Client: The target is a PCI domain-containing protein from Mesangiospermae.

Target sequence: MILKYLIPVKLSLGILPKTCLLEKYNLLEYNDVVKALKGGDLRLLRHALQEHEDQFLRSGVYLVLEKLELQVYQRLVKKIYFIQKQKDPSKAHQLKLEVIVKALKWLEMDMDLDEVECIMTILIYKNLVKGYFAHKSKVVVLSKQDPFPKLNGKPVNS

Starting binder: GRDYRGLSTDEMIELHRRGSAAFRRAVRQSLANLRRLLREVRRQIRELGRRDPERKAELRRLARKMKWQIEFQEIMHELPAFMRANYGDDLDED

Computed backbone of the complex, before any changes:
């Protein structure tokens, strides 16, 4: 069945299948993956991938699904940005990497500063974040215009 | 492992100042080492199967760190200009 290989590709483009499609074709292994993307839930995404690991490895889609974490990181950073903007609109575009580290630790996603820097660099490279590093200060300076662009010009259904 | 981190951003900036050939050589060597270590960690995960879930979780965390570091260094290796365009001097934060 081609649909089980098409779903991961569509997910990587930000296109989420309807629940009824997954039920109709008995593709329930994707249920929690979709739920995690909708909710921005990194722990659920990792749990879903681990629960169905052998199945996803056999079908050759595991690595594609694993990269979906980047979409979740984008949403988390976007949420952190809006919280900072409510507190201090004049400096919200200067997002300290330490703030991201602390937020991830609070969510029990233990990541150090180097790891966060790598992920933010990847997000900028993939155009999921518009910005640049003030490297000595360990700050990402976000673009004031559309700092979290949508995938391929299409809306991410979040 | 002990070498999972690879090159830091600071180290890459310093190597870039020394010349693009030295930078590319250092990044290429770091990537080769990380890829070798990642294959070894993944082998150990497979060998554990359902045994020792705490050790398996630890190895999975390590593999995840190495995967992100590899992708980061692949970007820097292919696009040295990306470093110039996207890593700037500090901004005044006062």
């Amino acid at each position: 069945m081609i649909l089980k290989y098409l779903i991961p590709v569509k997910l990587s483009l930000g296109i989420l299948p309807k629940t009824c499609l997954l039920e109709k074709y008995n593709l329930l292994e994707y249920n929690d993956v979709v739920k995690a993307l909708k909710g921005g839930d990194l722990r659920l995404l990792r749990h879903a991938l681990q629960e169905h690991e052998d199945q996803f490895l056999r079908s050759g889609v595991y690595l594609v699904l694993e990269k979906l974490e980047l979409q979740v990181y984008q949403r988390l950073v976007k949420k952190i940005y809006f919280i900072q903007k409510q507190k201090d609109p004049s400096k919200a575009h200067q997002l300290k990497l330490e703030v991201i580290v602390k937020a991830l630790k609070w969510l029990e996603m233990d990541m150090d500063l180097d790891e966060v820097e790598c992920i933010m660099t990847i997000l900028i490279y993939k155009n999921l974040v518009k910005g640049y590093f003030a490297h000595k200060s360990k700050v990402v300076v976000l673009s004031k215009q559309d700092p979290f662009p949508k995938l391929n010009g299409k809306p991410v259904n979040s | 492992g002990r070498d999972y981190r690879g090159l830091s951003t600071d180290e890459m900036i310093e190597l870039h100042r020394r010349g693009s050939a030295a930078f590319r050589r250092a990044v290429r060597q770091s990537l080769a080492n990380l890829r070798r270590l990642l294959r070894e960690v993944r082998r150990q995960i497979r060998e554990l199967g359902r045994r020792d879930p705490e050790r398996k979780a630890e190895l999975r965390r390590l593999a995840r760190k190495m995967k992100w570091q590899i992708e980061f260094q692949e970007i820097m290796h292919e696009l040295p200009a990306f470093m110039r365009a996207n890593y700037g001097d500090d901004l005044d934060e006062d």

Consultant: All structures and binding changes discussed here are computed, and none has been confirmed by measurement.

Client: What does G88W/D90S do to the starting binder? Both sit in helix 4, where G88 forms a backbone hydrogen bond with target F133 and D90 grazes target A134.

Consultant: Predicted binding is about the same, so the starting design remains the current lead. W88 loses the backbone bond and only brushes target Y132, while S90 rests against target H135. The large tryptophan seems to find little surface to cover.

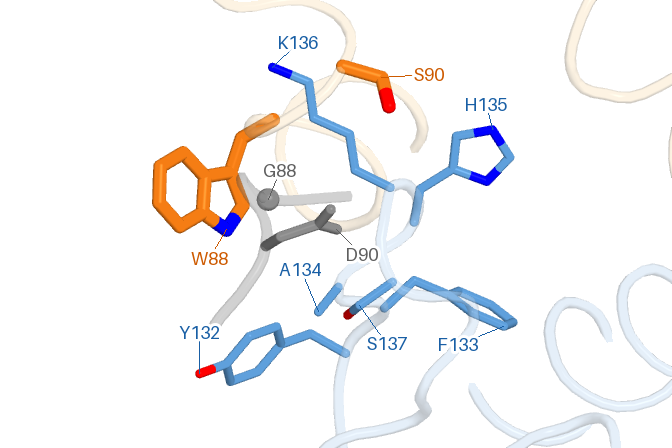
G88W/D90S near target Y132, F133, A134 and H135, with old side chains in gray, new ones in orange and target residues in blue. Throughout, dashed lines are the polar contacts of just the one model drawn; the text follows the consensus of the predictions, so the two can differ.

Client: How about F82Y/E93L? Binder F82, in helix 4, lies against target T121, I124 and Y125, while E93 is in a loop with no lasting target contact.

Consultant: Predicted binding is weaker, and the variant is dropped. Y82 keeps T121 but loses I124 and Y125, and L93 stays clear of the target. The added hydroxyl may suit this largely nonpolar patch poorly, though the two substitutions are not separated.

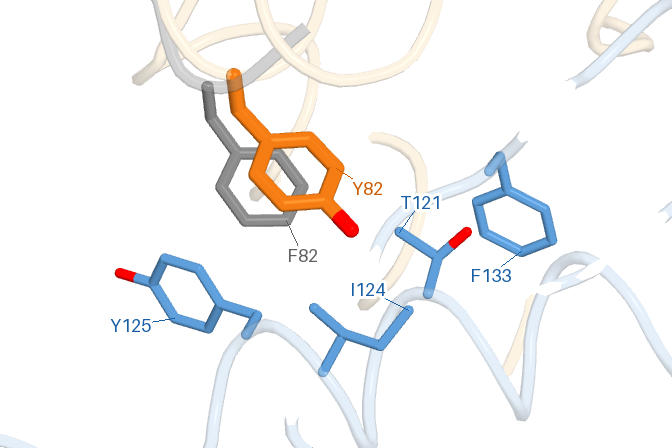
F82Y with target T121, I124, Y125 and F133.

Client: And K67R/L79S? The binder's K67, in helix 3, forms a salt bridge with target E66, and its loop residue L79 leans on target Y125.

Consultant: This pair is expected to enhance affinity and becomes the current lead. R67 keeps the salt bridge, while S79 hardly reaches Y125. Elsewhere, binder W68 gains contact with target Y73, and binder N86 with target Y132. A small shift in how the binder sits could explain the gain, but neither substitution can take the credit alone.

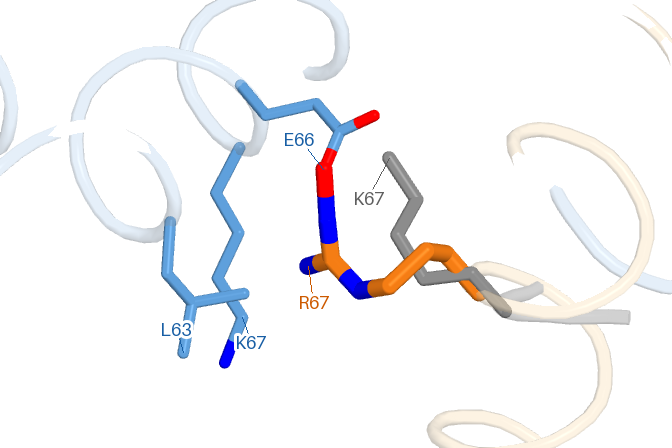
Binder K67R beside target L63, E66 and K67.

Client: What happens with T9V/F72Y/D92E? T9 in helix 1 contacts target E117 and H135, F72 in helix 3 covers target C118 and T121, and D92 in helix 4 has no regular partner.

Consultant: Predicted affinity is higher, so all three carry forward into the current lead. V9 and Y72 keep the same neighbors, and E92 remains free. Binder N86 trades contact with target Y132 for F133. Valine resembles threonine in shape but lacks its hydroxyl, which might favor burial, yet these contacts do not really explain the improvement.

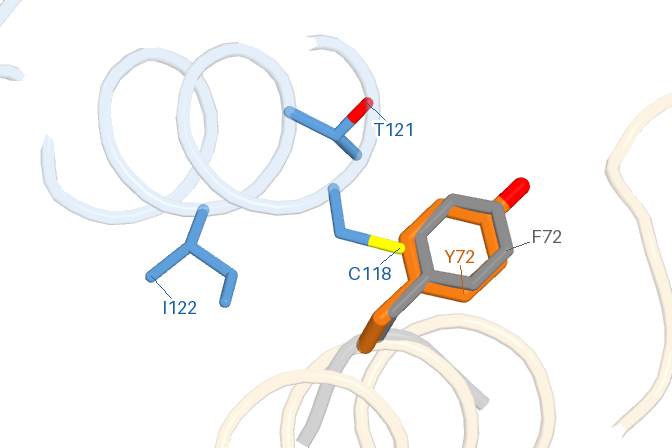
F72Y with target C118, T121 and I122.

Client: How does V9D/R42A/D90S fare? V9 touches target E117 and H135, and R42 in helix 2 pairs with target E66. D90 now rests on target H135 and hydrogen-bonds to the backbone of H135 and K136.

Consultant: It scores far below the current lead and is discarded. D9 puts a negative charge near E117, A42 loses the salt bridge, and S90 only skims H135 and K136. Repulsion between the two acids is a plausible cause, possibly compounded by the lost bonds.

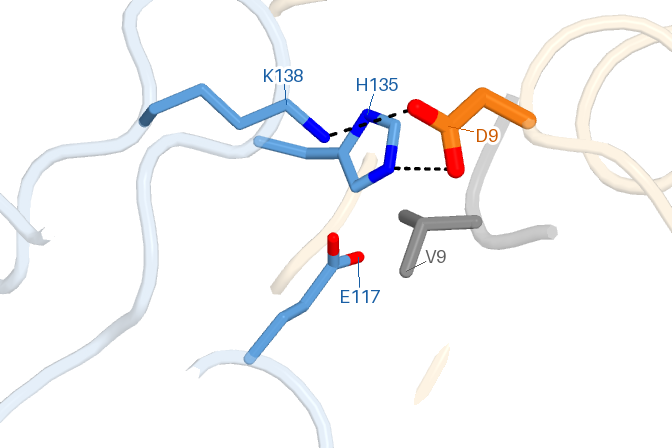
V9D near target E117, H135 and K138.

Client: What about H16R/Y72A? H16 in helix 1 makes no persistent target contact, and Y72 sits on target C118 and T121.

Consultant: Predicted binding is stronger, making this the current lead. R16 stays off the target, and A72 still reaches C118 and T121. Binder I75 now meets target T121, and W68 adds target E115. Removing the ring may let helix 3 settle closer, although a contribution from R16 cannot be excluded.

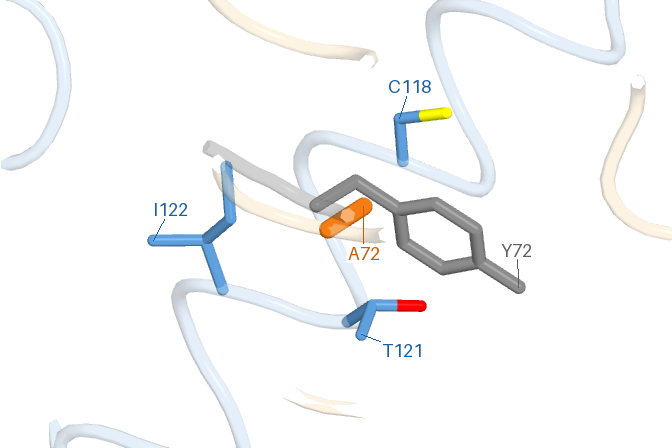
Y72A with target C118, T121 and I122.

Client: What comes of R60I/E71T/A72V, all in helix 3? R60 lies against target Q50 and pairs with E53. E71 forms salt bridges with the target's K67 and K126 and touches I122, while A72 contacts C118 and T121.

Consultant: The combination is expected to reduce affinity sharply, so the current lead stands. I60 scarcely reaches Q50, T71 keeps only I122, and V72 adds I122 to its neighbors. Uncharged side chains cannot replace the salt bridges at 60 and 71, which probably accounts for much of the loss. Branched valine may also fit awkwardly, since binder I75 loses target T121.

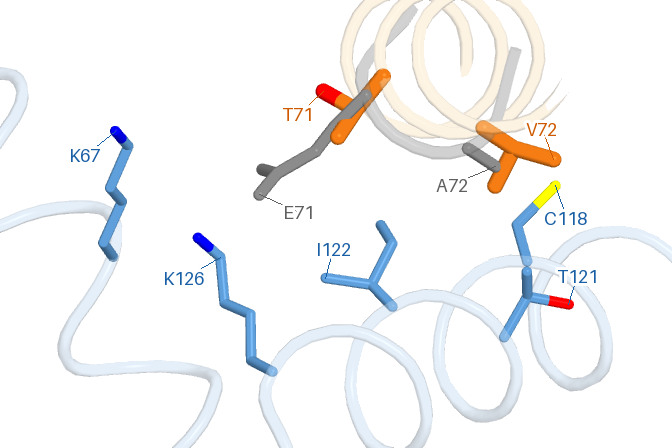
E71T/A72V among target K67, C118, T121, I122 and K126.

Client: And R67L/N86V/Y87H? Binder R67 now sits near the target's similarly charged K67. In helix 4, N86 touches target Y132 and F133 and bonds to the F133 backbone, while Y87 bonds to target E117 and lies on F133 and H135.

Consultant: Predicted affinity is essentially unchanged, and none is adopted. L67 rests on target E66. V86 contacts I124 and F133, with a backbone bond to F133, and H87 keeps F133 and H135 while bonding to T121 and H135. Binder A72 and I75 both lose T121, so gains and losses may cancel.

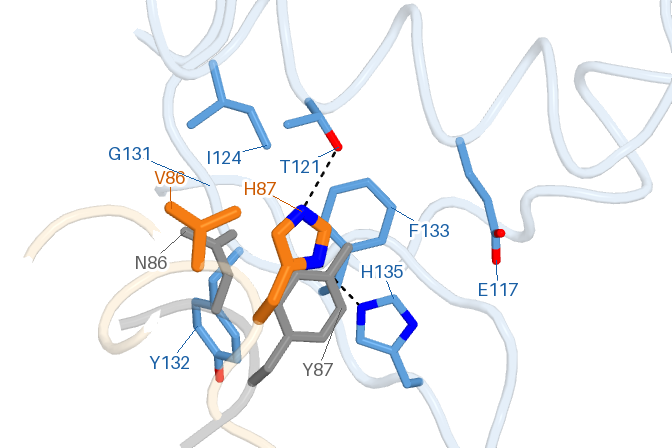
N86V/Y87H with target E117, T121, I124, Y132, F133 and H135.

Client: What does I13E/R60E do? I13 in helix 1 leans on target H135, and R60 contacts target Q50 and E53.

Consultant: Predicted binding is much weaker, and the pair is set aside. E13 still touches H135, but E60 has no stable partner, and binder E71 loses its bridge to target K67. A negative charge at 60 cannot pair with E53, and both variants that remove this arginine fare badly, suggesting that it matters. Charging a nonpolar contact at 13 may cost something too.

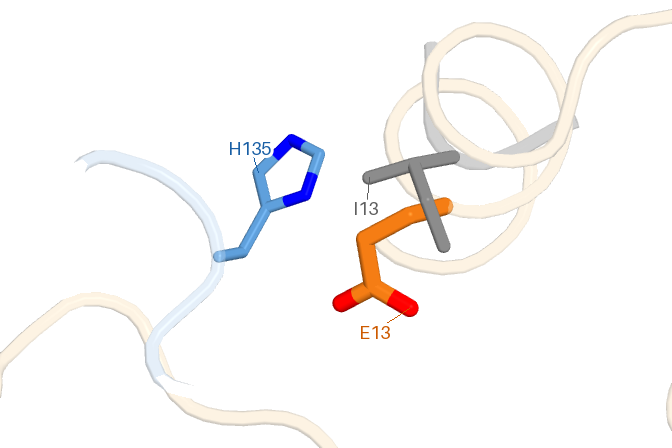
I13E beside target H135.

Client: How about S8T/N33E? Loop residue S8 just brushes target D114, and N33 in helix 2 has no consistent target contact.

Consultant: The variant scores level with the current lead, which stays. T8 makes fuller contact with D114, while E33 finds no partner. An extra methyl group against an acidic residue seems to offer little.

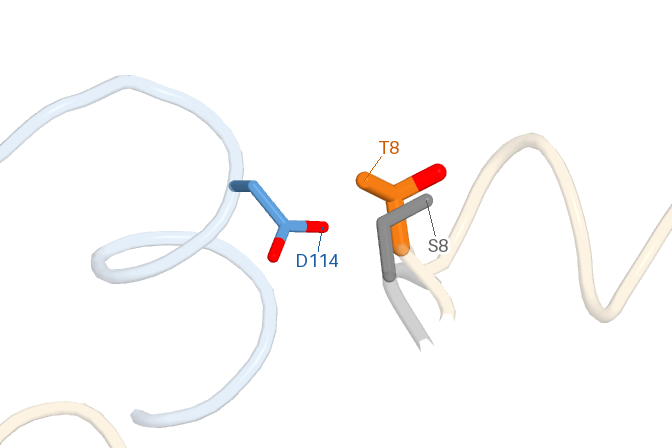
S8T beside target D114.

Client: What happens with R42Q/R64A/R67I? R42 pairs with target E66. In helix 3, R64 lies against target R46 and R67 is near target K67, both placing positive charges together.

Consultant: There is no clear change in predicted binding, so the current lead is kept. Q42 and I67 have no lasting contacts, and A64 grazes target E69. Binder K56 picks up a salt bridge with target E53, while binder R61 approaches R46. Relieved repulsion may offset the lost contacts, and the bridge from R42 appears dispensable in this setting.

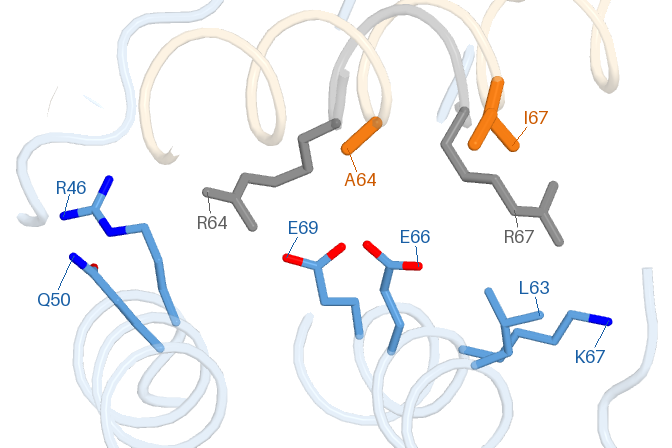
R64A/R67I near target R46, Q50, L63, E66, K67 and E69.

Client: And S8T/E92D? S8 lightly touches target D114, and E92 has no regular partner.

Consultant: Predicted affinity holds steady, and neither substitution is retained. T8 again rests on D114, and D92 stays away from the target. With two different companions, threonine at 8 shows no evident benefit.

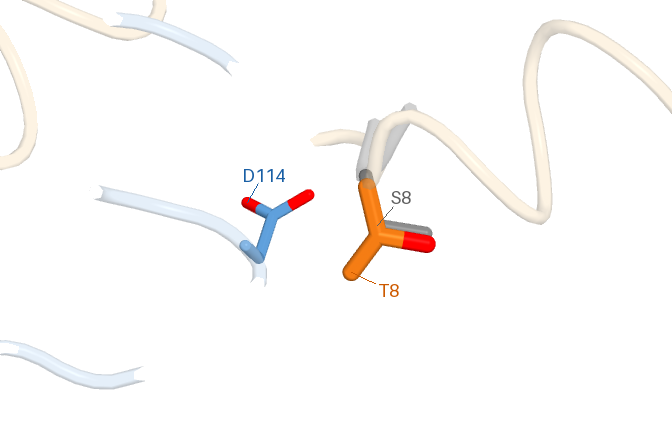
S8T with target D114.

Client: How does R35K/A72F/N86Y compare? R35 in helix 2 is clear of the target. A72 touches target C118 and T121, and N86 contacts target Y132 and F133, bonding to the latter's backbone.

Consultant: Predicted affinity is far lower, leaving the current lead in place. K35 remains free, and F72 keeps the same neighbors. Y86 reaches target I124, G131 and Y132, with a backbone bond to F133. Meanwhile binder V9 loses its bond to target D114, and binder D10 its bridge to target K138. Two added rings may shift the binder, but earlier leads carry a ring at 72, so bulk there is not a complete explanation.

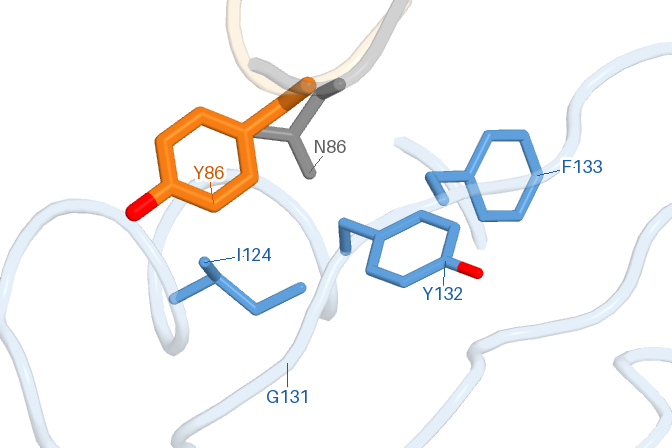
N86Y with target I124, G131, Y132 and F133.

Client: What about R17Q/K65H/M76R? R17 in helix 1 has no steady partner. In helix 3, K65 pairs with target D112 and lies against E115, and M76 touches target T121.

Consultant: This variant scores below the current lead and is not kept. Q17 stays free, H65 only skims target M111 and E115, and R76 hydrogen-bonds to T121. Binder W68 also loses E115. Shorter, mostly neutral histidine may suit this acidic patch less well. However, the D112 bridge disappears in other variants without a net penalty, so a charge at 76 could share the blame.

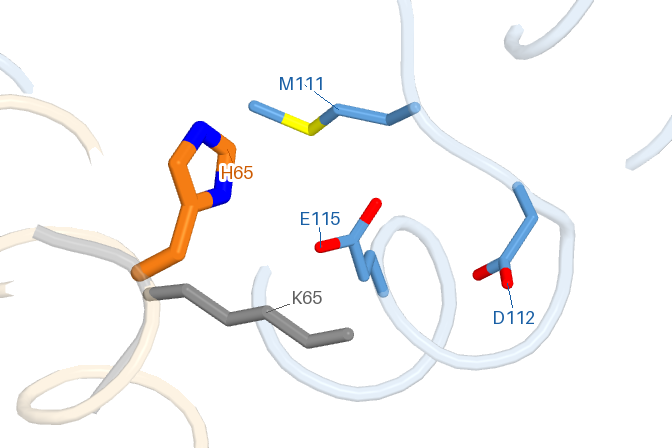
K65H near target M111, D112 and E115.

Client: What does R16H/A22E/E92D do? These lie in helices 1, 2 and 4, and none has a lasting target contact.

Consultant: Predicted binding is much the same, so the current lead is unchanged. The new residues also stay off the target. Restoring H16 at no evident cost suggests that Y72A drives the earlier gain from H16R/Y72A, although the accompanying substitutions leave some doubt.

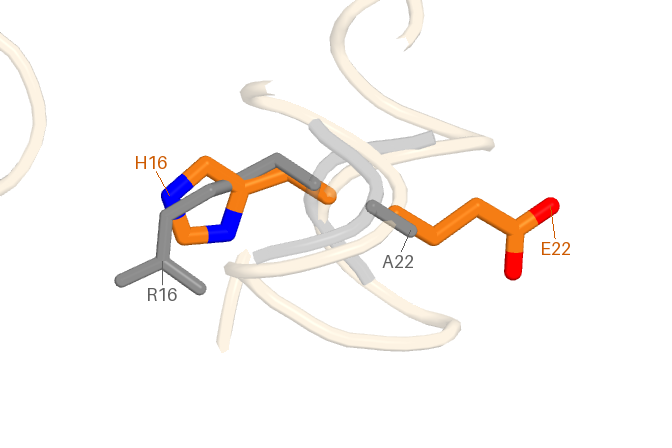
R16H/A22E, with no target residue close enough to be drawn.

Client: Which design is best overall?

Consultant: The one reached with H16R/Y72A. Relative to the start it carries T9V/H16R/K67R/F72A/L79S/D92E, and its predicted binding is much stronger, with a confidently modelled interface.

Final binder: GRDYRGLSVDEMIELRRRGSAAFRRAVRQSLANLRRLLREVRRQIRELGRRDPERKAELRRLARKMRWQIEAQEIMHESPAFMRANYGDDLEED

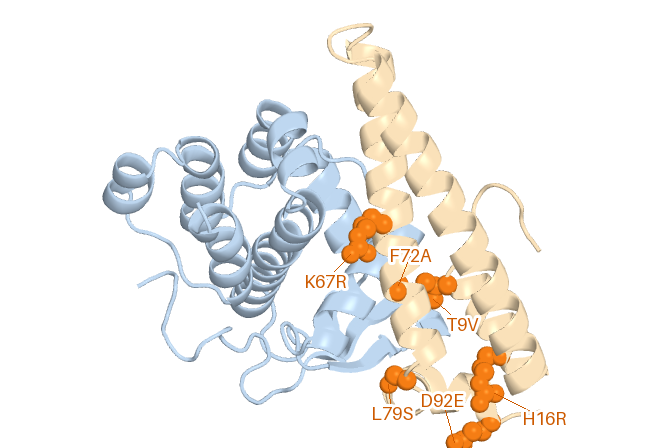
The whole final complex, with the target in pale blue, the binder in pale orange and side chains that differ from the start as orange spheres.

Client: So what does this target want from a binder?

Consultant: The predictions favor a nonpolar center flanked by complementary charges, though substitutions come in groups and individual roles are inferred. Binder W68 spans target L70, Y73, I119 and I122, while I75 and F82 cover the surface around target T121 and Y125. Neither W68 nor I75 is varied, so their importance rests on contacts alone. Alanine appears to suit position 72, facing target C118 and T121.

Around that center, the predictions favor binder R60 opposite target E53, E71 between target K67 and K126, and, less certainly, K65 near target D112 and E115. The best design has nonpolar V9 and I13 by target E117 and H135, with N86 and Y87 against target F133. Positions 8, 67 and 92 seem tolerant.

The predictions argue against acids at binder positions 9, 13 and 60, and against removing the charges at 60 and 71. They also urge caution with tyrosine at 82 or 86, arginine at 76, and enlarging A72.